# Designing a minibinder for a sunflower pumilio-domain protein

How can a small helical protein grip a surface that mixes oily side chains, tyrosine rings and acidic groups? Burying nonpolar atoms is favorable, but polar groups that lose their water need new partners. This problem is posed by a site on the Armadillo-like helical, pumilio domain-containing protein of Helianthus annuus.

Target sequence: MCCEFEFSLGNIKNGILLAQDAYGNYVVQYILELQIPLAVSKLTSQFKGNYVHLATQKFSSHVVEKCLAMLDAQIRSTIIRELISATQFEQLLQDPHANYVIQTALRVSKVHCFRYEFLLSNTGPYRYWYFCYRYRHQFLGFSLPVFPVPSSFL

Starting binder, 67 residues: MSEELKRLVEEGKEVMGEEPAQRYVNLFKMLMKQMPELADLITKNALKDAIKDQKAENRRRKGGKPR

This is the structural model for those sequences.
């Protein structure tokens, strides 16, 4: 039963399309909630490289939040890295859907993991400080480390 | 389709409307092709969540707390 169960779920197709659907997103979320390794792997392999797009959409933003909340640290790091590395990152912070995805990422991540992804994906601690300072009012309820601006930047 | 899923489809028609409820029937048929052992379980739980959210949305309409 368990092996047949995982084999059947491994045949999931068009996960990105289903995640963006007004009704299909609930199906994707429940499949993720089942936490079956093959099904999760099949869906997340389809999502990889597309998390920015999915995060900005009305229905699939909930799917991305589910991934952040339910899945392992490797998947969370992948999602965070894609979001932070996006050229439109500041627009994502203001996006009606993606801002909630970023808030969930902060809530479920340890501070060191979130900061580490910033350093890997963006140059210098200045960008991390700028994020914490510029958006401090949107994220006041989160325990973000706020570092002073290095005097060399003034 | 299980009897529970049939009842949920009827409840979905009342809460969400006929077209949205029919979309879940179509999703069930798609799941039967890809994961027949789980199609009923996945569809009914997804539909339960959709109905729950629609009931909350009906109470809020536009001006509520959407997320």
């Amino acid at each position: 039963m368990c092996c047949e169960f995982e084999f059947s779920l491994g045949n999931i197709k068009n996960g990105i399309l289903l995640a963006q659907d007004a009704y299909g997103n609930y199906v994707v979320q429940y499949i993720l909630e089942l936490q079956i390794p093959l099904a999760v792997s099949k869906l997340t392999s389809q999502f990889k490289g597309n998390y920015v797009h999915l995060a900005t959409q009305k229905f699939s933003s909930h799917v991305v939040e589910k991934c952040l909340a339910m899945l392992d640290a490797q998947i969370r790091s992948t999602i965070i890295r894609e979001l932070i590395s996006a050229t439109q990152f500041e627009q994502l912070l203001q996006d009606p859907h993606a801002n909630y995805v970023i808030q969930t990422a902060l809530r479920v991540s340890k501070v060191h993991c979130f900061r580490y992804e910033f350093l890997l994906s963006n140059t210098g601690p200045y960008r991390y400080w700028y994020f914490c300072y510029r958006y401090r009012h949107q994220f006041l309820g989160f325990s973000l480390p706020v570092f002073p601006v290095p005097s060399s930047f003034l | 389709m299980s009897e529970e899923l049939k009842r949920l489809v009827e409840e979905g028609k009342e809460v969400m409307g006929e077209e949205p409820a029919q979309r879940y029937v179509n999703l069930f048929k798609m799941l039967m092709k890809q994961m027949p052992e789980l199609a009923d379980l996945i569809t009914k739980n997804a539909l339960k969540d959709a109905i729950k959210d629609q009931k909350a949305e009906n109470r809020r309409r536009k001006g509520g707390k959407p997320r």

Nothing here is measured in a laboratory: structures and outcomes alike are computed. Every substitution is made in the binder, on the best design so far, called the current lead.

1. Binder Glu37, in a loop, has no steady target contact, while Ile42 on helix 3 rests against target Val27, Tyr30 and Ile31. Do p.Glu37Leu and p.Ile42Tyr help or harm binding? Prediction: They harm it greatly. No reliable bound arrangement emerges. Tyrosine may be too bulky for this nonpolar patch, though the two substitutions are not tested separately.

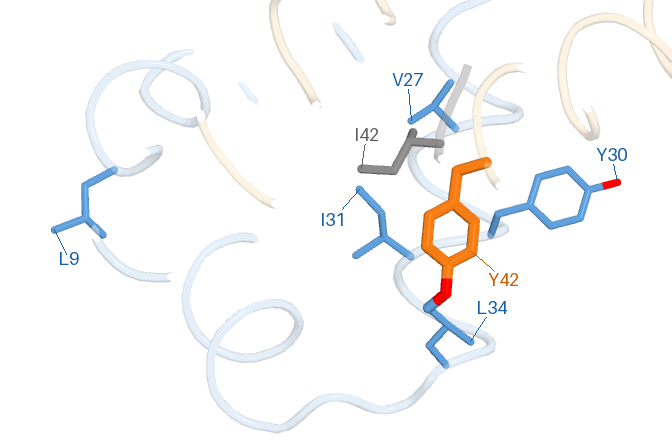
Binder p.Ile42Tyr, with the old side chain gray, the new one orange, and target Leu9, Val27, Tyr30, Ile31 and Leu34 blue. Dashes in these pictures mark polar contacts in a single prediction; the text goes by what most predictions agree on, which may be fewer bonds.

2. Binder Leu41, on helix 3, lies against target Tyr30. Does the p.Leu41Phe variant hold the target more tightly? Prediction: Seemingly not; its grip loosens sharply. The binder cannot be placed with confidence. A rigid aromatic ring probably fits beside this tyrosine less well than leucine does.

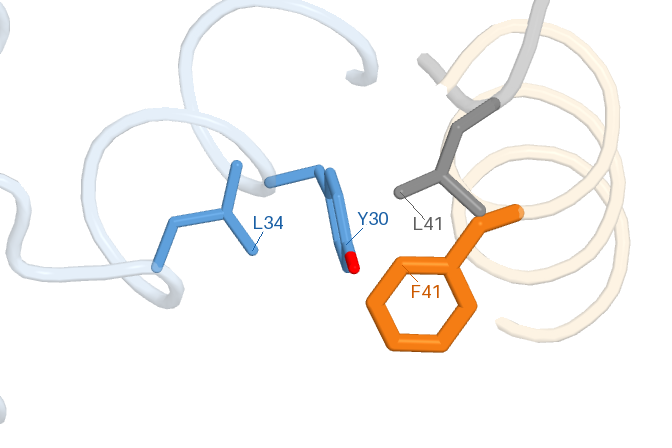
Binder p.Leu41Phe with target Tyr30 and Leu34.

3. On helix 3, binder Asp49 touches target Tyr26 and sits near the negative charge of target Glu33; binder Ala56 makes no steady contact. Is the variant with p.Asp49Asn and p.Ala56Glu at least as good as the current lead? Prediction: Yes, and it far surpasses it. Asn49 keeps the tyrosine contact, and Glu56 has no steady partner. A neutral amide plausibly relieves charge repulsion while preserving shape, although Glu56 could contribute indirectly. Both substitutions are carried forward.

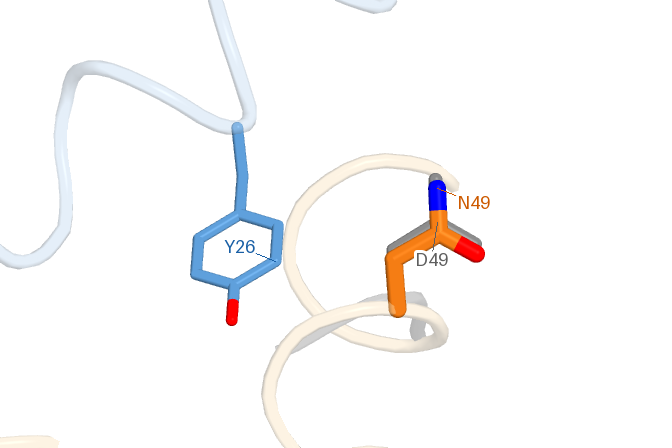
Binder p.Asp49Asn with target Tyr26.

4. Binder Pro20, on helix 2, meets target Tyr23, and loop residue Met35 touches target Leu9, Ile12 and Ile31. Would ordering p.Pro20Asp with p.Met35Phe give a better binder? Prediction: No, a much worse one. Asp20 touches and hydrogen-bonds to target Tyr23, while Phe35 contacts target Ser8 and Leu9. Losses elsewhere may outweigh the new bond: binder Arg23 loses its salt bridge to target Asp21, binder Tyr24 its hydrogen bond to the backbone of target Tyr23, and binder Ile42 its contact with target Ile31.

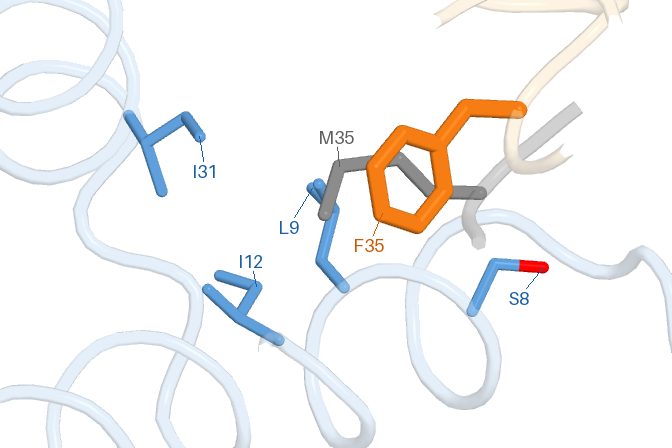
Binder p.Met35Phe with target Ser8, Leu9, Ile12 and Ile31.

5. Binder Gln34, on helix 2, only grazes target Ser8, Asn11, Ile12 and Lys13. What does p.Gln34Asn do to target engagement? Prediction: Probably much weaker engagement. The shorter amide settles against target Ser8, a change that does not explain so large a loss.

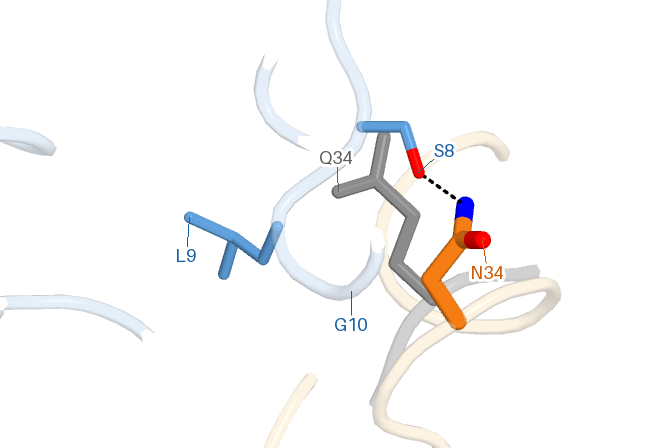
Binder p.Gln34Asn with target Ser8, Leu9 and Gly10, the old binder overlaid on the new pose.

6. Binder Pro20 touches target Tyr23, and loop residue Leu38 sits against target Phe5 and Leu9. Do p.Pro20Leu and p.Leu38Ile help or harm binding? Prediction: They harm it severely. The bound position becomes uncertain. Both sites remain nonpolar, so lost proline rigidity or altered side-chain shape may be responsible.

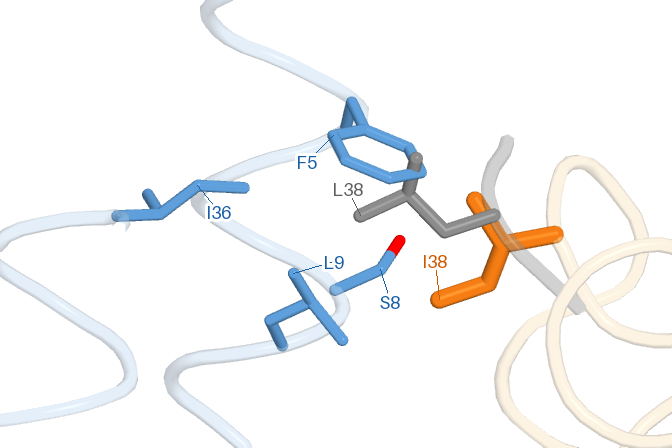
Binder p.Leu38Ile with target Phe5, Ser8, Leu9 and Ile36.

7. Binder Gln34 brushes target Ser8, Asn11, Ile12 and Lys13, while Met35 contacts target Leu9, Ile12 and Ile31. Do p.Gln34Asp and p.Met35Ala tighten the hold? Prediction: Seemingly not; the grip stays similar. Asp34 makes a backbone hydrogen bond with target Ser8, and Ala35 reaches only target Leu9. The new bond may offset the reduced packing. Neither substitution is kept.

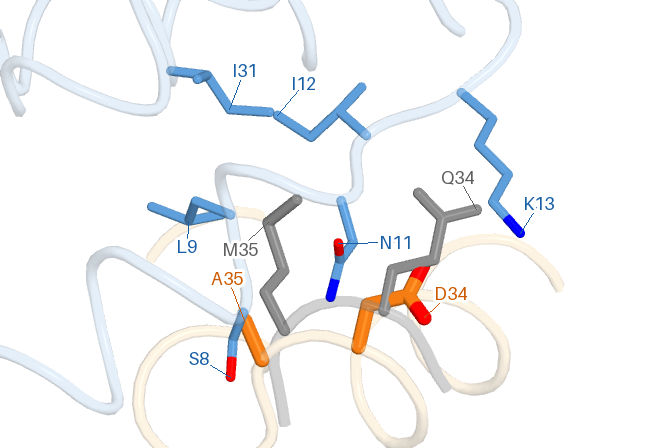
Binder p.Met35Ala and p.Gln34Asp with target Ser8, Leu9, Asn11, Ile12, Lys13 and Ile31.

8. On helix 3, binder Leu41 meets target Tyr30, and Ala46 nestles against target Tyr26 and Val27. Does the variant with p.Leu41Ala and p.Ala46Phe at least match the current lead? Prediction: No, it falls far short. Ala41 has no steady contact, Phe46 adds target Tyr30, and the binder shifts. Its Leu27, Met30 and Leu31 gain contacts with target Val27, Asp21 and Leu18, respectively, but its Pro20 contact, Arg23 salt bridge and Tyr24 hydrogen bond disappear. The added ring, the missing leucine or both may unseat helix 2.

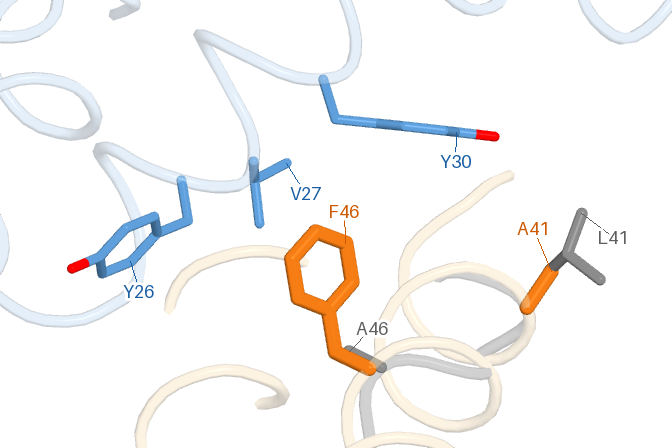
Binder p.Ala46Phe and p.Leu41Ala with target Tyr26, Val27 and Tyr30, the old binder overlaid on the new pose.

9. Binder Pro20 and Leu41 lean on target Tyr23 and Tyr30, respectively. Would ordering p.Pro20Val with p.Leu41Ile give a better binder? Prediction: No, a far worse one. No dependable complex appears. Both new side chains branch next to the backbone, which may suit these helices and their packing poorly.

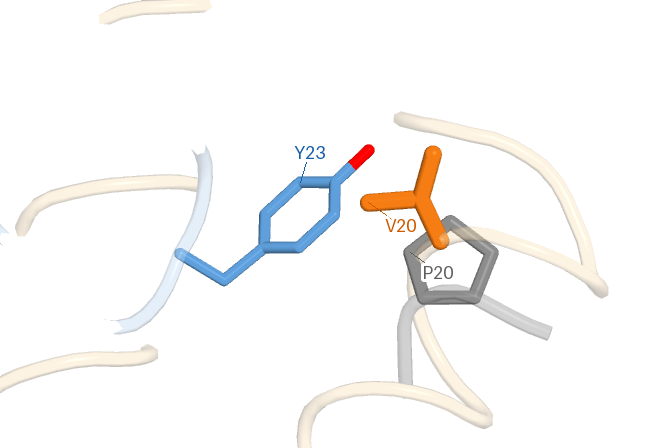
Binder p.Pro20Val with target Tyr23.

10. The methyl group of binder Ala46 faces target Tyr26 and Val27. How does p.Ala46Glu affect engagement? Prediction: It probably weakens greatly. The binder has no convincing placement. Glutamate likely brings too much bulk to a snug spot, along with a charge that is costly to bury.

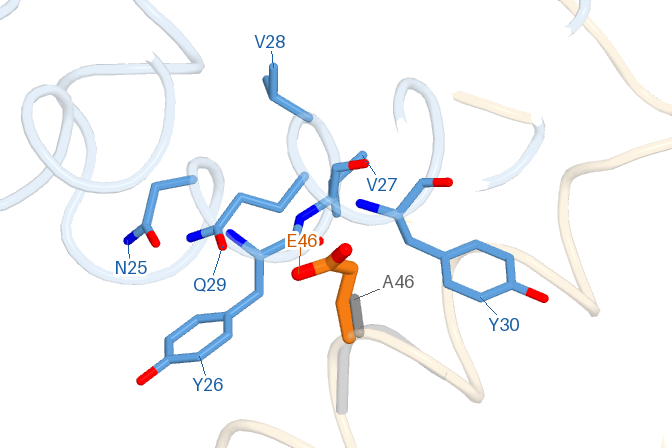
Binder p.Ala46Glu, overlaid on the earlier pose, with target Asn25 through Tyr30.

11. Binder Ile42 contacts target Val27, Tyr30, Ile31 and Leu34, while Asn49 touches target Tyr26. Do p.Ile42Trp and p.Asn49Trp help or harm binding? Prediction: They harm it greatly. New contacts cannot be assigned reliably. Either large indole ring could keep helix 3 from lying close to the target.

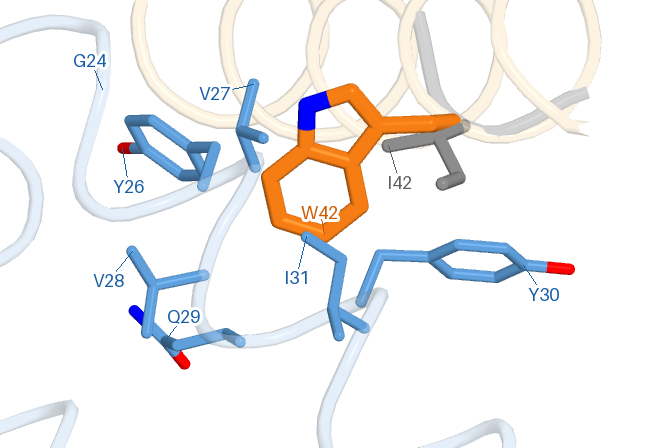
Binder p.Ile42Trp, overlaid on the earlier pose, with target Gly24 and Tyr26 through Ile31.

12. Binder Tyr24 rests on target Tyr23 and hydrogen-bonds to its backbone; binder Met35 touches target Leu9, Ile12 and Ile31. Do p.Tyr24Leu and p.Met35Phe tighten the hold? Prediction: Seemingly not; the grip loosens markedly. Leu24 keeps the contact without the bond, and Phe35 trades target Ile31 for Ser8. The binder shifts: its Leu27, Ala50 and Arg67 reach target Val27, Tyr23 and His62, respectively, while its Ile42 leaves target Ile31. That last loss also accompanies Phe35 in trial 4, casting suspicion on this ring without isolating it.

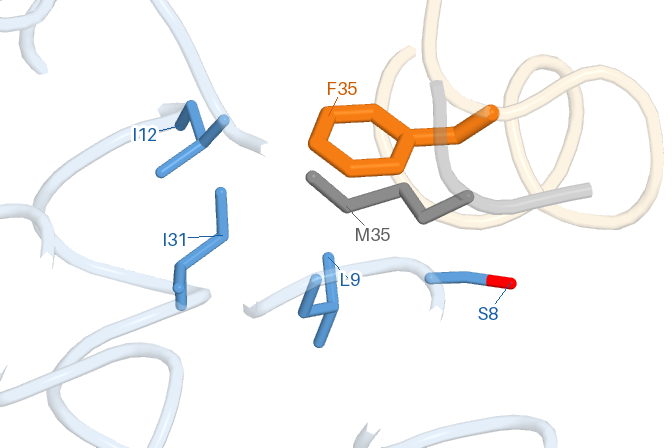
Binder p.Met35Phe with target Ser8, Leu9, Ile12 and Ile31.

13. Binder Tyr24 offers target Tyr23 both packing and a hydrogen bond to its backbone. Is the p.Tyr24Phe variant at least as good as the current lead? Prediction: Yes, and it surpasses it. Phe24 retains the packing without the bond, and binder Leu27 gains contact with target Val27. Removing the hydroxyl may make the ring easier to bury and let helix 2 settle closer. This substitution is carried forward.

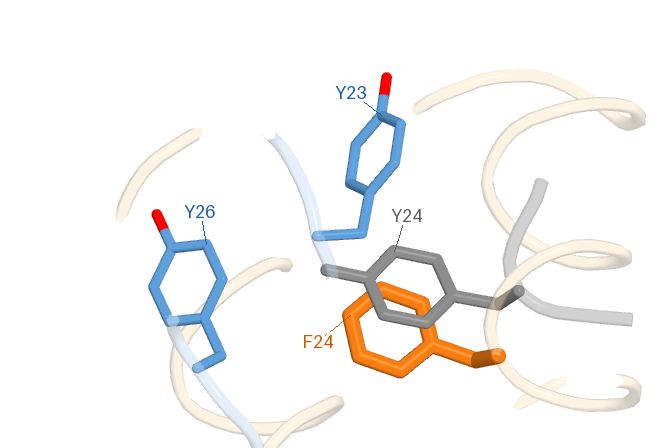
Binder p.Tyr24Phe with target Tyr23 and Tyr26.

14. Binder Ile42 now touches target Tyr30, Ile31 and Leu34, while Asp53, farther along helix 3, contacts and hydrogen-bonds to target Tyr26. Would ordering p.Ile42Ala with p.Asp53Glu give a better binder? Prediction: No, a much worse one. No trustworthy arrangement results. Alanine may leave a nonpolar gap, and the longer acid may misalign the hydrogen bond; either could account for the loss.

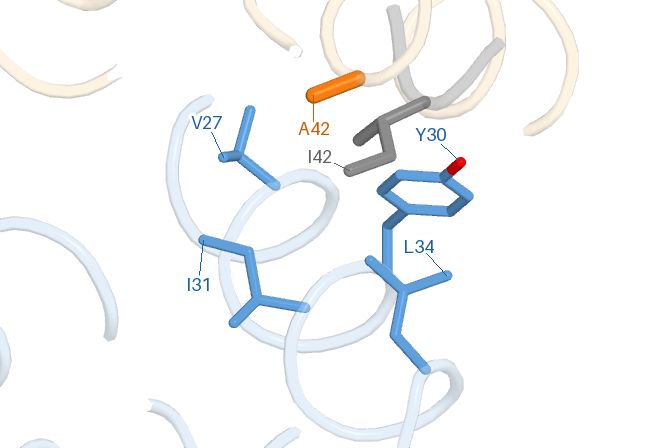
Binder p.Ile42Ala with target Val27, Tyr30, Ile31 and Leu34.

15. Binder Pro20 sits against target Tyr23. What does p.Pro20Trp mean for engagement? Prediction: Probably far weaker engagement. Trp20 still meets that tyrosine, and binder Leu38 gains contact with target Leu9, but binder Leu27 and Ile42 lose target Val27 and Leu34, respectively. The larger ring may disturb how both helices sit.

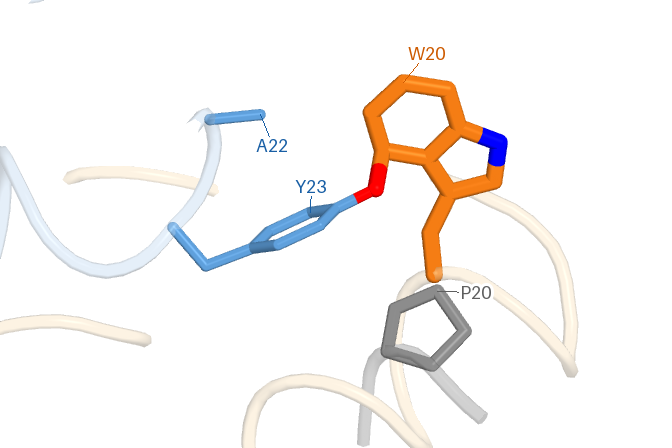
Binder p.Pro20Trp with target Ala22 and Tyr23.

16. Binder Ala46 still touches target Tyr26 and Val27. With Phe24 now in the binder, does p.Ala46Glu help or harm binding? Prediction: It harms it greatly again. Placement is uncertain, as in trial 10, reinforcing the inference that this spot cannot accommodate a long, charged side chain.

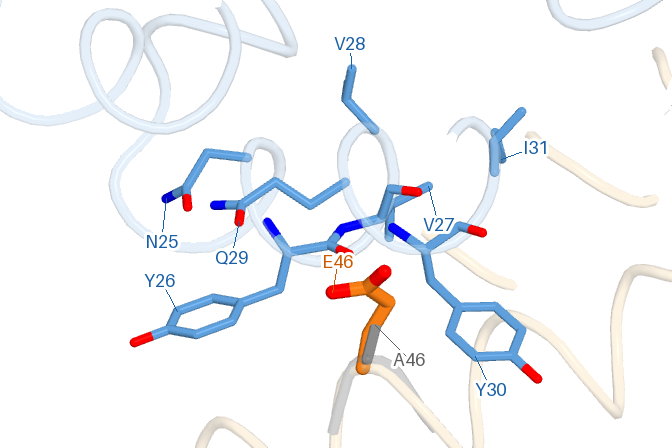
Binder p.Ala46Glu, overlaid on the earlier pose, with target Asn25 through Ile31.

The best design comes from trial 13. It carries p.Tyr24Phe, p.Asp49Asn and p.Ala56Glu, has a confidently modelled interface, and is predicted to bind far better than the start.

Final sequence: MSEELKRLVEEGKEVMGEEPAQRFVNLFKMLMKQMPELADLITKNALKNAIKDQKEENRRRKGGKPR

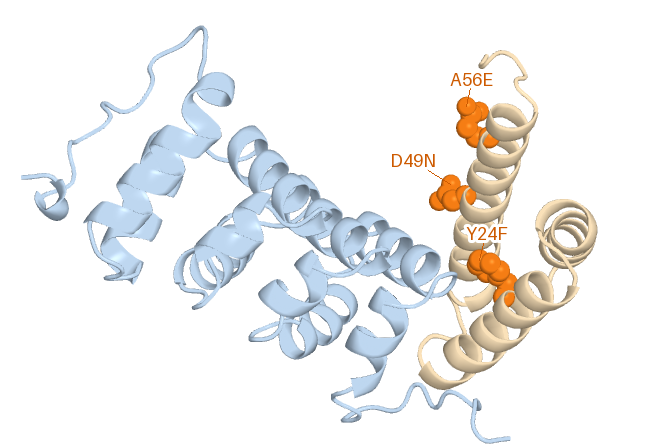
The whole final complex, with the target pale blue, the binder pale orange and side chains that differ from the start as orange spheres.

What does this target want? The predictions favor two binder helices fitted closely around target Tyr23, Tyr26 and Tyr30. On binder helix 2, they favor compact Pro20, aromatic Phe24 without a hydroxyl, and nonpolar Leu27 against target Tyr23, with positively charged Arg23 paired to target Asp21.

On binder helix 3, they favor medium-sized aliphatic Leu41 and Ile42 near target Tyr30, and tiny Ala46 against target Tyr26 and Val27. Binder Asn49 offers target Tyr26 a neutral neighbor, though its benefit is seen only together with binder Glu56, and binder Asp53 supplies a hydrogen bond.

The predictions argue against tryptophan at binder position 20, asparagine at 34, phenylalanine at 41 and glutamate at 46. Paired substitutions also caution, less directly, against large rings at 35, 42, 46 and 49 and against shrinking 41 or 42. Throughout, new contacts appear to be worth little when they come at the expense of the fit along these two helices.